Designing a nanobody against the zebrafish C16orf89 homolog

The target is the UPF0764 protein C16orf89 homolog from Danio rerio: DVIDNILMSLSKGITYFDMQGSNINLDGVVGYIILQAQLREATRTWPHSDFLSLSQRAAAISMLKRLSKSLSTAASTLQETDPKYFKEFEPILDSSFWSLPGEWSSTDPSLVYTSVRAMECYDEHMSDKCMTFLLGTWKDNGTPCIVTKTCRDTMTQFGCPHYSLSHQLLYFMIGTMKGCSKMLKGDLRLSRVNITVGHYKRIFCSNMMKSNQDIFKNSLTGQMQDIFIENILLCGLVGFSDFYKLDWLQSILTWQDQEAGCFGKEEDISHIFEEFLDAPHKRVKRREKTLTDGCSSHMTGVAVSALGGFLNFYLSEQDITKRPII

The starting binder is a nanobody: DVQLVESGGGLVQPGGSLRLSCAASGFTFSRYAVGWFRQAPGKEREFIGAISGSGESTFYAVSEKGRFTISRDNSKNTLYLQMNSLRPEDTAVYYCAASYGWPFYEDSSYDYWGQGTLVTVSS

Modelled complex:
Amino acid sequence: DVIDNILMSLSKGITYFDMQGSNINLDGVVGYIILQAQLREATRTWPHSDFLSLSQRAAAISMLKRLSKSLSTAASTLQETDPKYFKEFEPILDSSFWSLPGEWSSTDPSLVYTSVRAMECYDEHMSDKCMTFLLGTWKDNGTPCIVTKTCRDTMTQFGCPHYSLSHQLLYFMIGTMKGCSKMLKGDLRLSRVNITVGHYKRIFCSNMMKSNQDIFKNSLTGQMQDIFIENILLCGLVGFSDFYKLDWLQSILTWQDQEAGCFGKEEDISHIFEEFLDAPHKRVKRREKTLTDGCSSHMTGVAVSALGGFLNFYLSEQDITKRPII
Amino acid sequence: DVQLVESGGGLVQPGGSLRLSCAASGFTFSRYAVGWFRQAPGKEREFIGAISGSGESTFYAVSEKGRFTISRDNSKNTLYLQMNSLRPEDTAVYYCAASYGWPFYEDSSYDYWGQGTLVTVSS
Repeated sequence: DVIDNILMSLSKGITYFDMQGSNINLDGVVGYIILQAQLREATRTWPHSDFLSLSQRAAAISMLKRLSKSLSTAASTLQETDPKYFKEFEPILDSSFWSLPGEWSSTDPSLVYTSVRAMECYDEHMSDKCMTFLLGTWKDNGTPCIVTKTCRDTMTQFGCPHYSLSHQLLYFMIGTMKGCSKMLKGDLRLSRVNITVGHYKRIFCSNMMKSNQDIFKNSLTGQMQDIFIENILLCGLVGFSDFYKLDWLQSILTWQDQEAGCFGKEEDISHIFEEFLDAPHKRVKRREKTLTDGCSSHMTGVAVSALGGFLNFYLSEQDITKRPII
Repeated sequence: DVQLVESGGGLVQPGGSLRLSCAASGFTFSRYAVGWFRQAPGKEREFIGAISGSGESTFYAVSEKGRFTISRDNSKNTLYLQMNSLRPEDTAVYYCAASYGWPFYEDSSYDYWGQGTLVTVSS
């Protein structure tokens, strides 16, 4: 049963968070925040037509209670260990910030770029700064929903690869979820062609889909696993259900450390040396924290939240009240 | 052999309406974005609008101001342009084109072009 497999994996991931949550950085904690939102929605809308369904829902409710308790502790620790970053991104550390899709859509292969740049288009400092302008955290009591020319140009340029592409999508997601849709729409009307926020999200996710198809076809190395999962997480949250493929789910499940419950565990230091030697080719660097057990904070966070997306998608496929009557 | 064939052009009075069609063959129509361009005498070719392969995303030049509507029927391999409230400055040869990639508003993104159909708006 696909639902049981997802729930077993999430339980292990939450157990990992119970034990290591004070060591997980903000980027990882955001993943668990999103999972909290996903579990809250799943338990609210869970079908209860038989005993198995009720048992699964009870397990999800139990996991939600455990997760909620551990998240309050983790948030206090982040405030102490990384107060500047915590203050800048505190609004997204609330599960109510994260909107879940109300309907499903699909990406469009015709929206794939004719060419993709070899290097990331911008660094993490730039993307963080642009997001703080939307959140209103660029200074104490800052005005939210500020769209600067630099951020508009950066976040709407086409042809960006990997993390700069996913962060372009995240920028528009954060803007929408913060309530900045009117300001984003007004600024975009200055272009020659009327491209809406929804169009940008579909263009970006169509390219994230192409990237994932290429990664899955050619090689699923540890570094590529992280961006592969991030693309599923983000585009799934926007509502692109064609990311919820069974063989992609099964791959993610095999990457979980069965004892620790985390993702991205280093078993060979050669990956560390290779990453070090390749550093000049990675312009947009995600904030990563490798823990003493070798687990990746970022990969664990995106994995549990992507799995939460799979959970909600497969539950909605079982919910006959949401399907049209033929 | 890839073909795009426009039809529906002709003479129309100012304020009138016209519907152009573009019949496609020789390629998998639904995998391509398709668009409309026009070229008035002595002017450069101008992007009007485009529609994605699935038909779910439409894009229009801002200068168009909502008078034109692009649609497609993938079961008939046909692209349409509905033009309303026509003006003499809309007189041009209208071209359909197909693209395998983004961005649809640049000529260089289009692999296949039709021969064009003339629209004349005149009293």

The site spans target residues D108 to T114, F158, S191 to I195, and a helix bearing H199, R202 and I203. The binder meets it with its framework and the binding loops CDR2 and CDR3. Numbering is sequential along each chain, not by an antibody scheme.

All structures here are computed models, and the outcomes drawn from them are predictions, not measurements. Each mutant is built on, and compared with, the incumbent, the best design so far.

1. Q: What happens with S to K at position 52 in CDR2, plus G to T at 101 and W to I at 102 in CDR3? A: The mutant ranks far worse. Originally, binder S52 hydrogen-bonds to target D108, and binder W102 lies against target L111, Y113, F158, I195 and I203. The mutant cannot be placed reliably, so its contacts are unknown and no single substitution can be blamed.

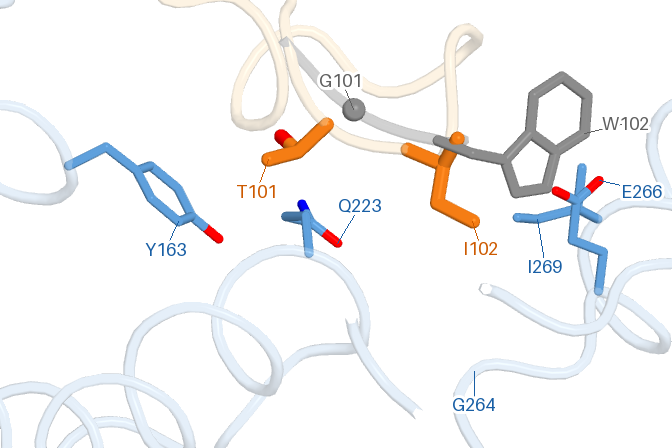
W to I at 102 and G to T at 101, with the old binder overlaid on the new pose near target Y163, Q223 and E266 (old side chains gray, new orange, target blue). In every panel, a dashed line is a polar contact in that particular model; some don't hold up in repeat predictions, and the text doesn't count them.

2. Q: How about A to S at position 33 in CDR1, E to D at 56 in CDR2, and V to I at framework position 62? A: This ranks slightly better and becomes the incumbent. Binder S33 gains a hydrogen bond to target S110, and the larger I62 reaches target L188. The shorter D56 trades a salt bridge with target R202 for packing and a backbone hydrogen bond. Their separate effects are unresolved.

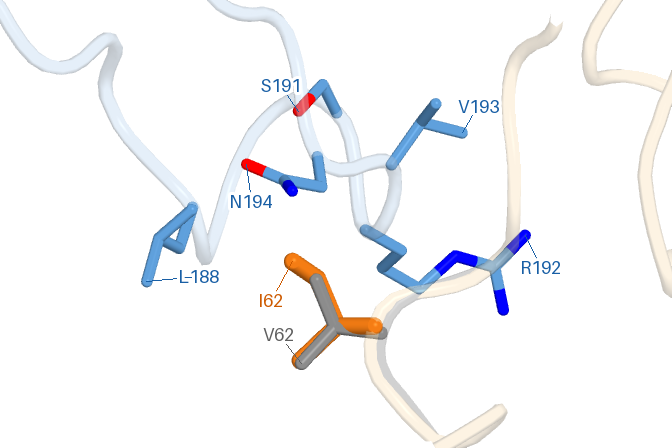
V to I at 62, beside target L188 and S191 to N194.

3. Q: What does W to L at position 102 do alone? A: It makes a far poorer predicted binder. Leucine keeps most of tryptophan's hydrophobic partners but loses target I195, and its backbone bonding shifts from target V112 and T114 to S110 and V112. Binder S57 also loses its bond to target R202. The broad indole ring probably fills this patch in a way leucine cannot.

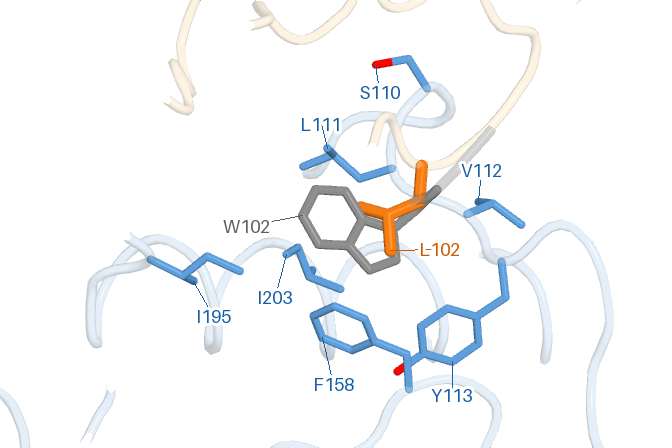
W to L at 102, among target L111, Y113, F158, I195 and I203.

4. Q: And S to A at position 33, with Y to T at 100 in CDR3? A: The pair ranks better and is carried forward. Binder A33 gives up the hydrogen bond to target S110, so that bond appears dispensable. Binder Y100 only grazes target P109 and S110, and its replacement only grazes target T114, but binder F104 regains contact with target S110. A smaller, branched residue at 100 may help the loop settle.

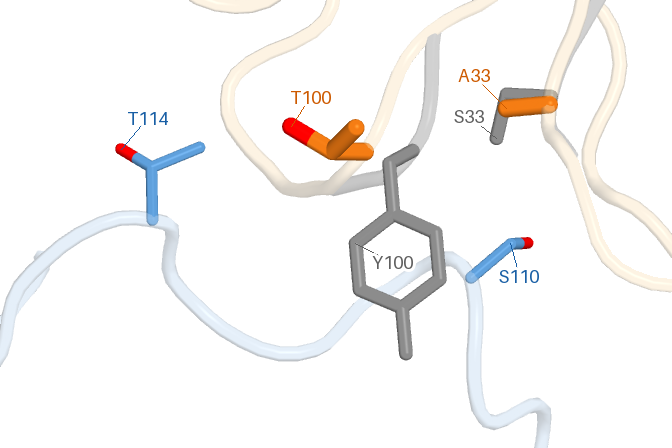
S to A at 33 and Y to T at 100, with target S110 and T114.

5. Q: What follows from T to Y at position 100 and Y to F at 105, both in CDR3? A: The mutant ranks slightly worse. Without its hydroxyl, binder residue 105 keeps target V193 and exchanges S191 for the nonpolar I195. Binder F104 loses target S110. The cost could come from either substitution.

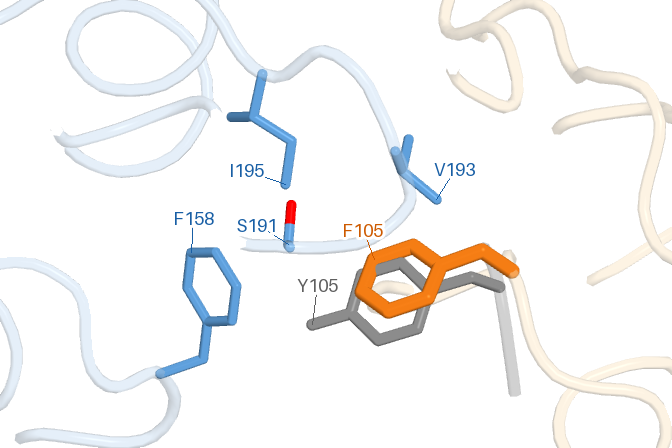
Y to F at 105, near target F158, S191, V193 and I195.

6. Q: What of R to S at position 31, T to R at 58, I to V at 62, S to E at 63 and S to A at 99? A: The ranking hardly moves, and the incumbent stays. In CDR2, binder residue 58 still bonds to target H199 through its backbone, which arginine can also supply. In the framework, V62 keeps the backbone bond to target R192, which binder E63 merely brushes. Binder positions 31 and 99 remain peripheral.

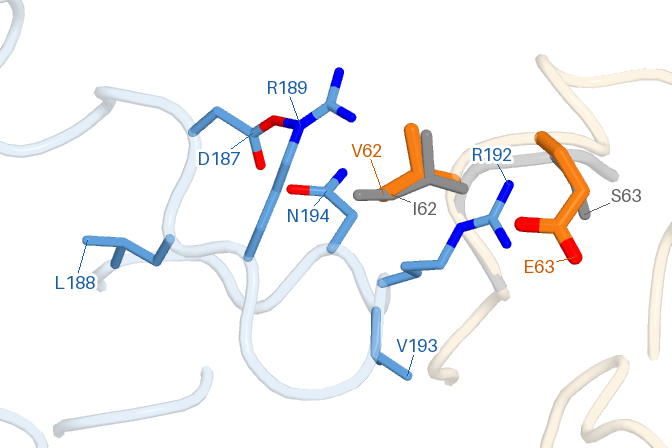
I to V at 62 and S to E at 63, near target L188, R192, V193 and N194.

7. Q: How do A to V at position 33 and T to Y at 100 fare? A: They give a poorer predicted binder. Valine now presses on target S110, while binder F104 loses target S110 and L111, and binder F59 loses target I203. Tyrosine makes only glancing contact. Added bulk at either position may unsettle the aromatic packing nearby.

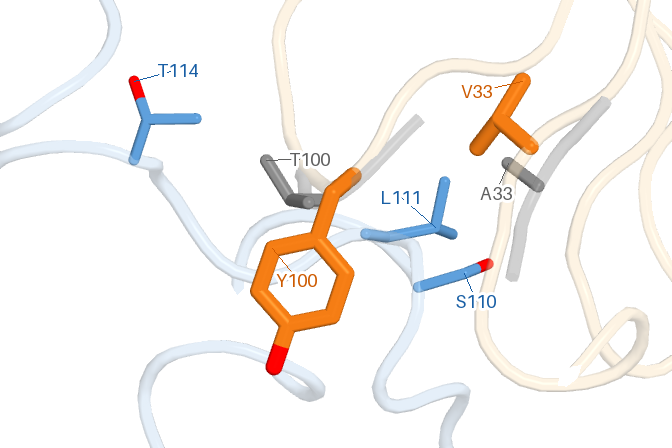
A to V at 33 and T to Y at 100, with target S110, L111 and T114.

8. Q: What about R to S at position 31 in CDR1, with A to K at 98 and E to D at 106 in CDR3? A: The mutant ranks about level and is not kept. Binder residue 31 skims target S110 either way, and the other two have no lasting target contact. Backbone bonds from binder G53 to target D108 and binder Y60 to target N194 disappear without evident cost.

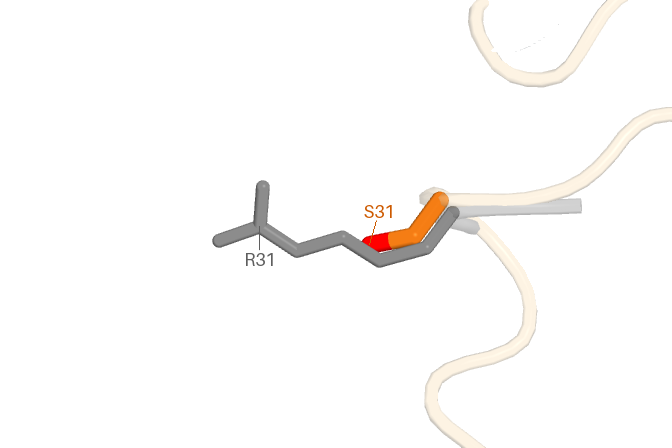
R to S at 31, with no target residue near enough to draw.

9. Q: Where do S to T at position 57 in CDR2 and T to Y at 100 leave the design? A: It ranks worse. Binder T57 preserves the hydrogen bond to target R202 and adds packing there, so the contacts do not explain the decline. Tyrosine at 100 is shared with mutants 5 and 7, making it the likelier cause, although it is not tested alone.

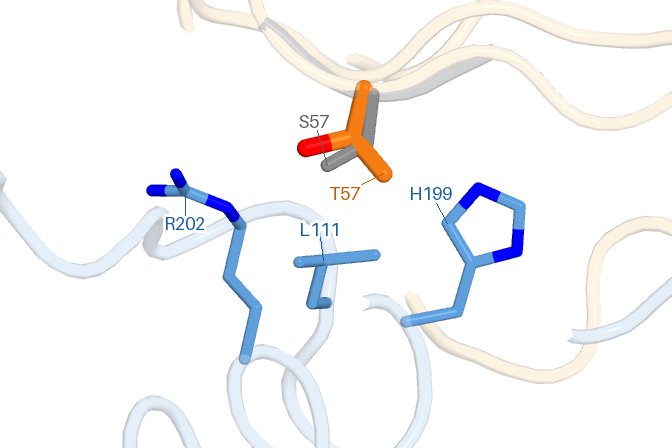
S to T at 57, beside target L111, H199 and R202.

10. Q: What comes of A to K at position 98, S to A at 99 and D to Y at 107? A: The result is a slightly better predicted binder and the new incumbent. None of these CDR3 residues holds a contact with the target, before or after. An effect on loop shape is possible, but the contacts offer no explanation.

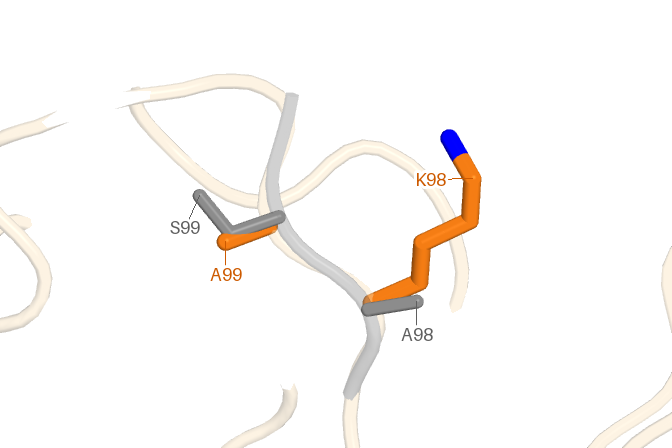
A to K at 98 and S to A at 99, with no target residue within drawing range.

11. Q: How does the design respond to K to A at position 98, E to D at 106 and Y to E at 107? A: It ranks about the same, leaving the incumbent in place. All three positions stay off the interface, and neither K98 nor Y107 seems essential. Gains elsewhere, including a salt bridge from binder D56 to target R202, bring no net advantage.

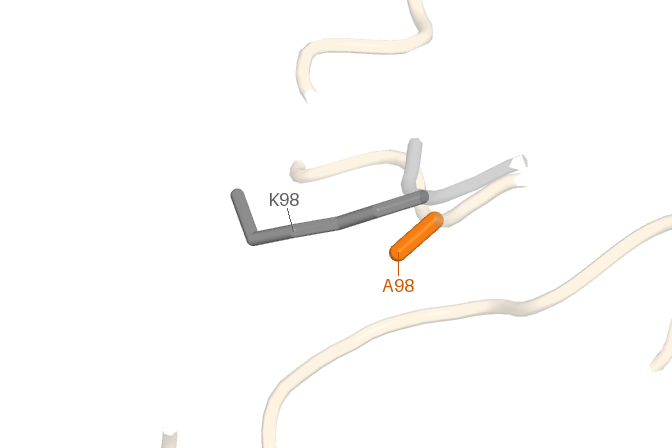
K to A at 98, with no target residue close enough to show.

12. Q: What if the substitutions are just R to S at position 31 and E to D at 106? A: Predicted binding is essentially unchanged, and the incumbent remains. Binder residue 31 still only brushes target S110, and binder residue 106 has no steady partner on the target. This fits the tolerance seen in mutant 8.

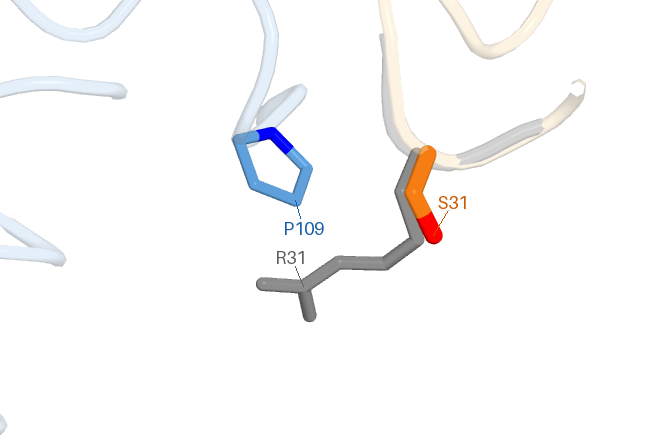
R to S at 31, near target P109.

13. Q: What is the effect of G to S at position 101 in CDR3? A: The mutant ranks alongside the incumbent and does not replace it. Where glycine makes only faint contact, serine hydrogen-bonds to target T114, but binder W102 loses its backbone bond to that same residue. The gain and loss may cancel.

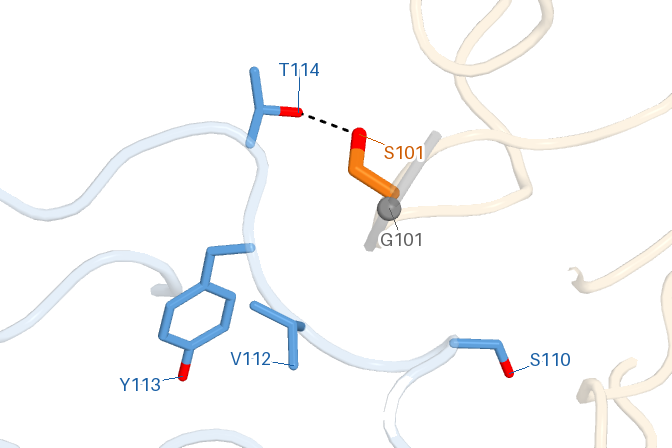
G to S at 101, beside target S110, V112, Y113 and T114.

14. Q: And T to H at position 58 in CDR2, with F to R at 104 in CDR3? A: This ranks far worse. In the incumbent, T58 bonds through its backbone to target H199, and binder F104 rests on target S110 and L111. The mutant has no dependable modelled placement. Since position 58 accepts arginine in mutant 6, putting a charge in place of the ring beside target L111 is the stronger suspect, though histidine may contribute.

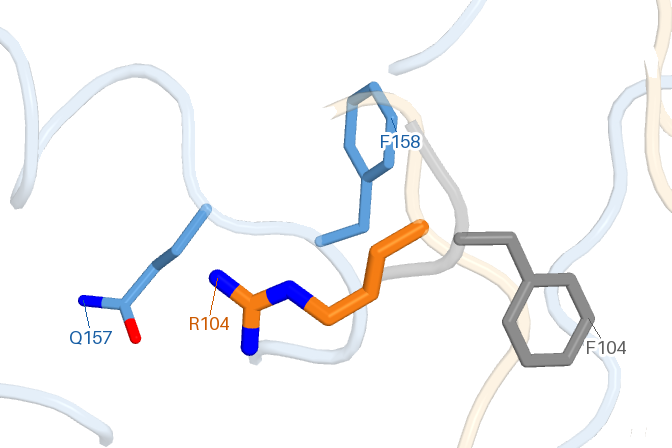
F to R at 104, with the old binder overlaid on the new pose near target Q157 and F158.

The best design overall is mutant 10: DVQLVESGGGLVQPGGSLRLSCAASGFTFSRYAVGWFRQAPGKEREFIGAISGSGDSTFYAISEKGRFTISRDNSKNTLYLQMNSLRPEDTAVYYCAKATGWPFYEYSSYDYWGQGTLVTVSS

It differs from the start by carrying D56, I62, K98, A99, T100 and Y107. It ranks far better than the starting nanobody, and its interface is predicted with confidence.

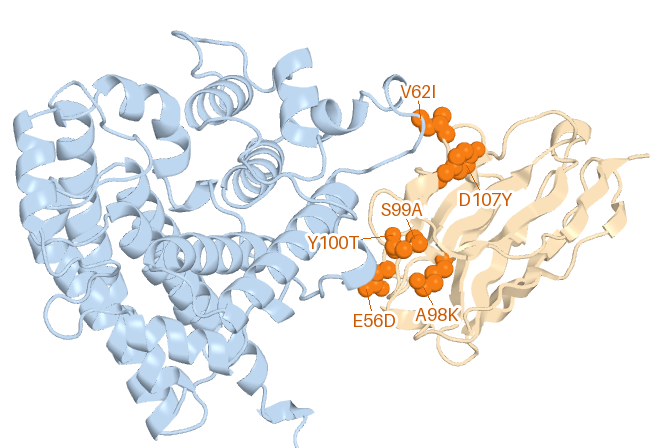
The final complex, with the target pale blue, the binder pale orange and side chains that differ from the start as orange spheres.

Against this target, the predictions favor aromatic side chains on the hydrophobic surface. Binder W102 has the clearest support, covering target L111, Y113, F158, I195 and I203. Binder F104 and F59 join it around target L111, while binder F47 and Y105 meet target V193.

Around that core, the favored models keep small polar CDR2 residues, with binder S52 and S54 bonding to target D108 and binder S57 to target R202. Backbone bonds link binder positions 58, 60 and 62 to target H199, N194 and R192, respectively, and either isoleucine or valine appears to suit 62. Binder F47, S54, F59 and Y60 are never varied, so their roles rest on modelled contacts alone.

The predictions also lean toward a small residue at binder position 33 and threonine over tyrosine at 100, while 31 and 106 tolerate the substitutions tried. They argue against shrinking W102 and, less certainly, against a charge at 104. An added hydrogen bond or salt bridge does not by itself promise a better predicted binder.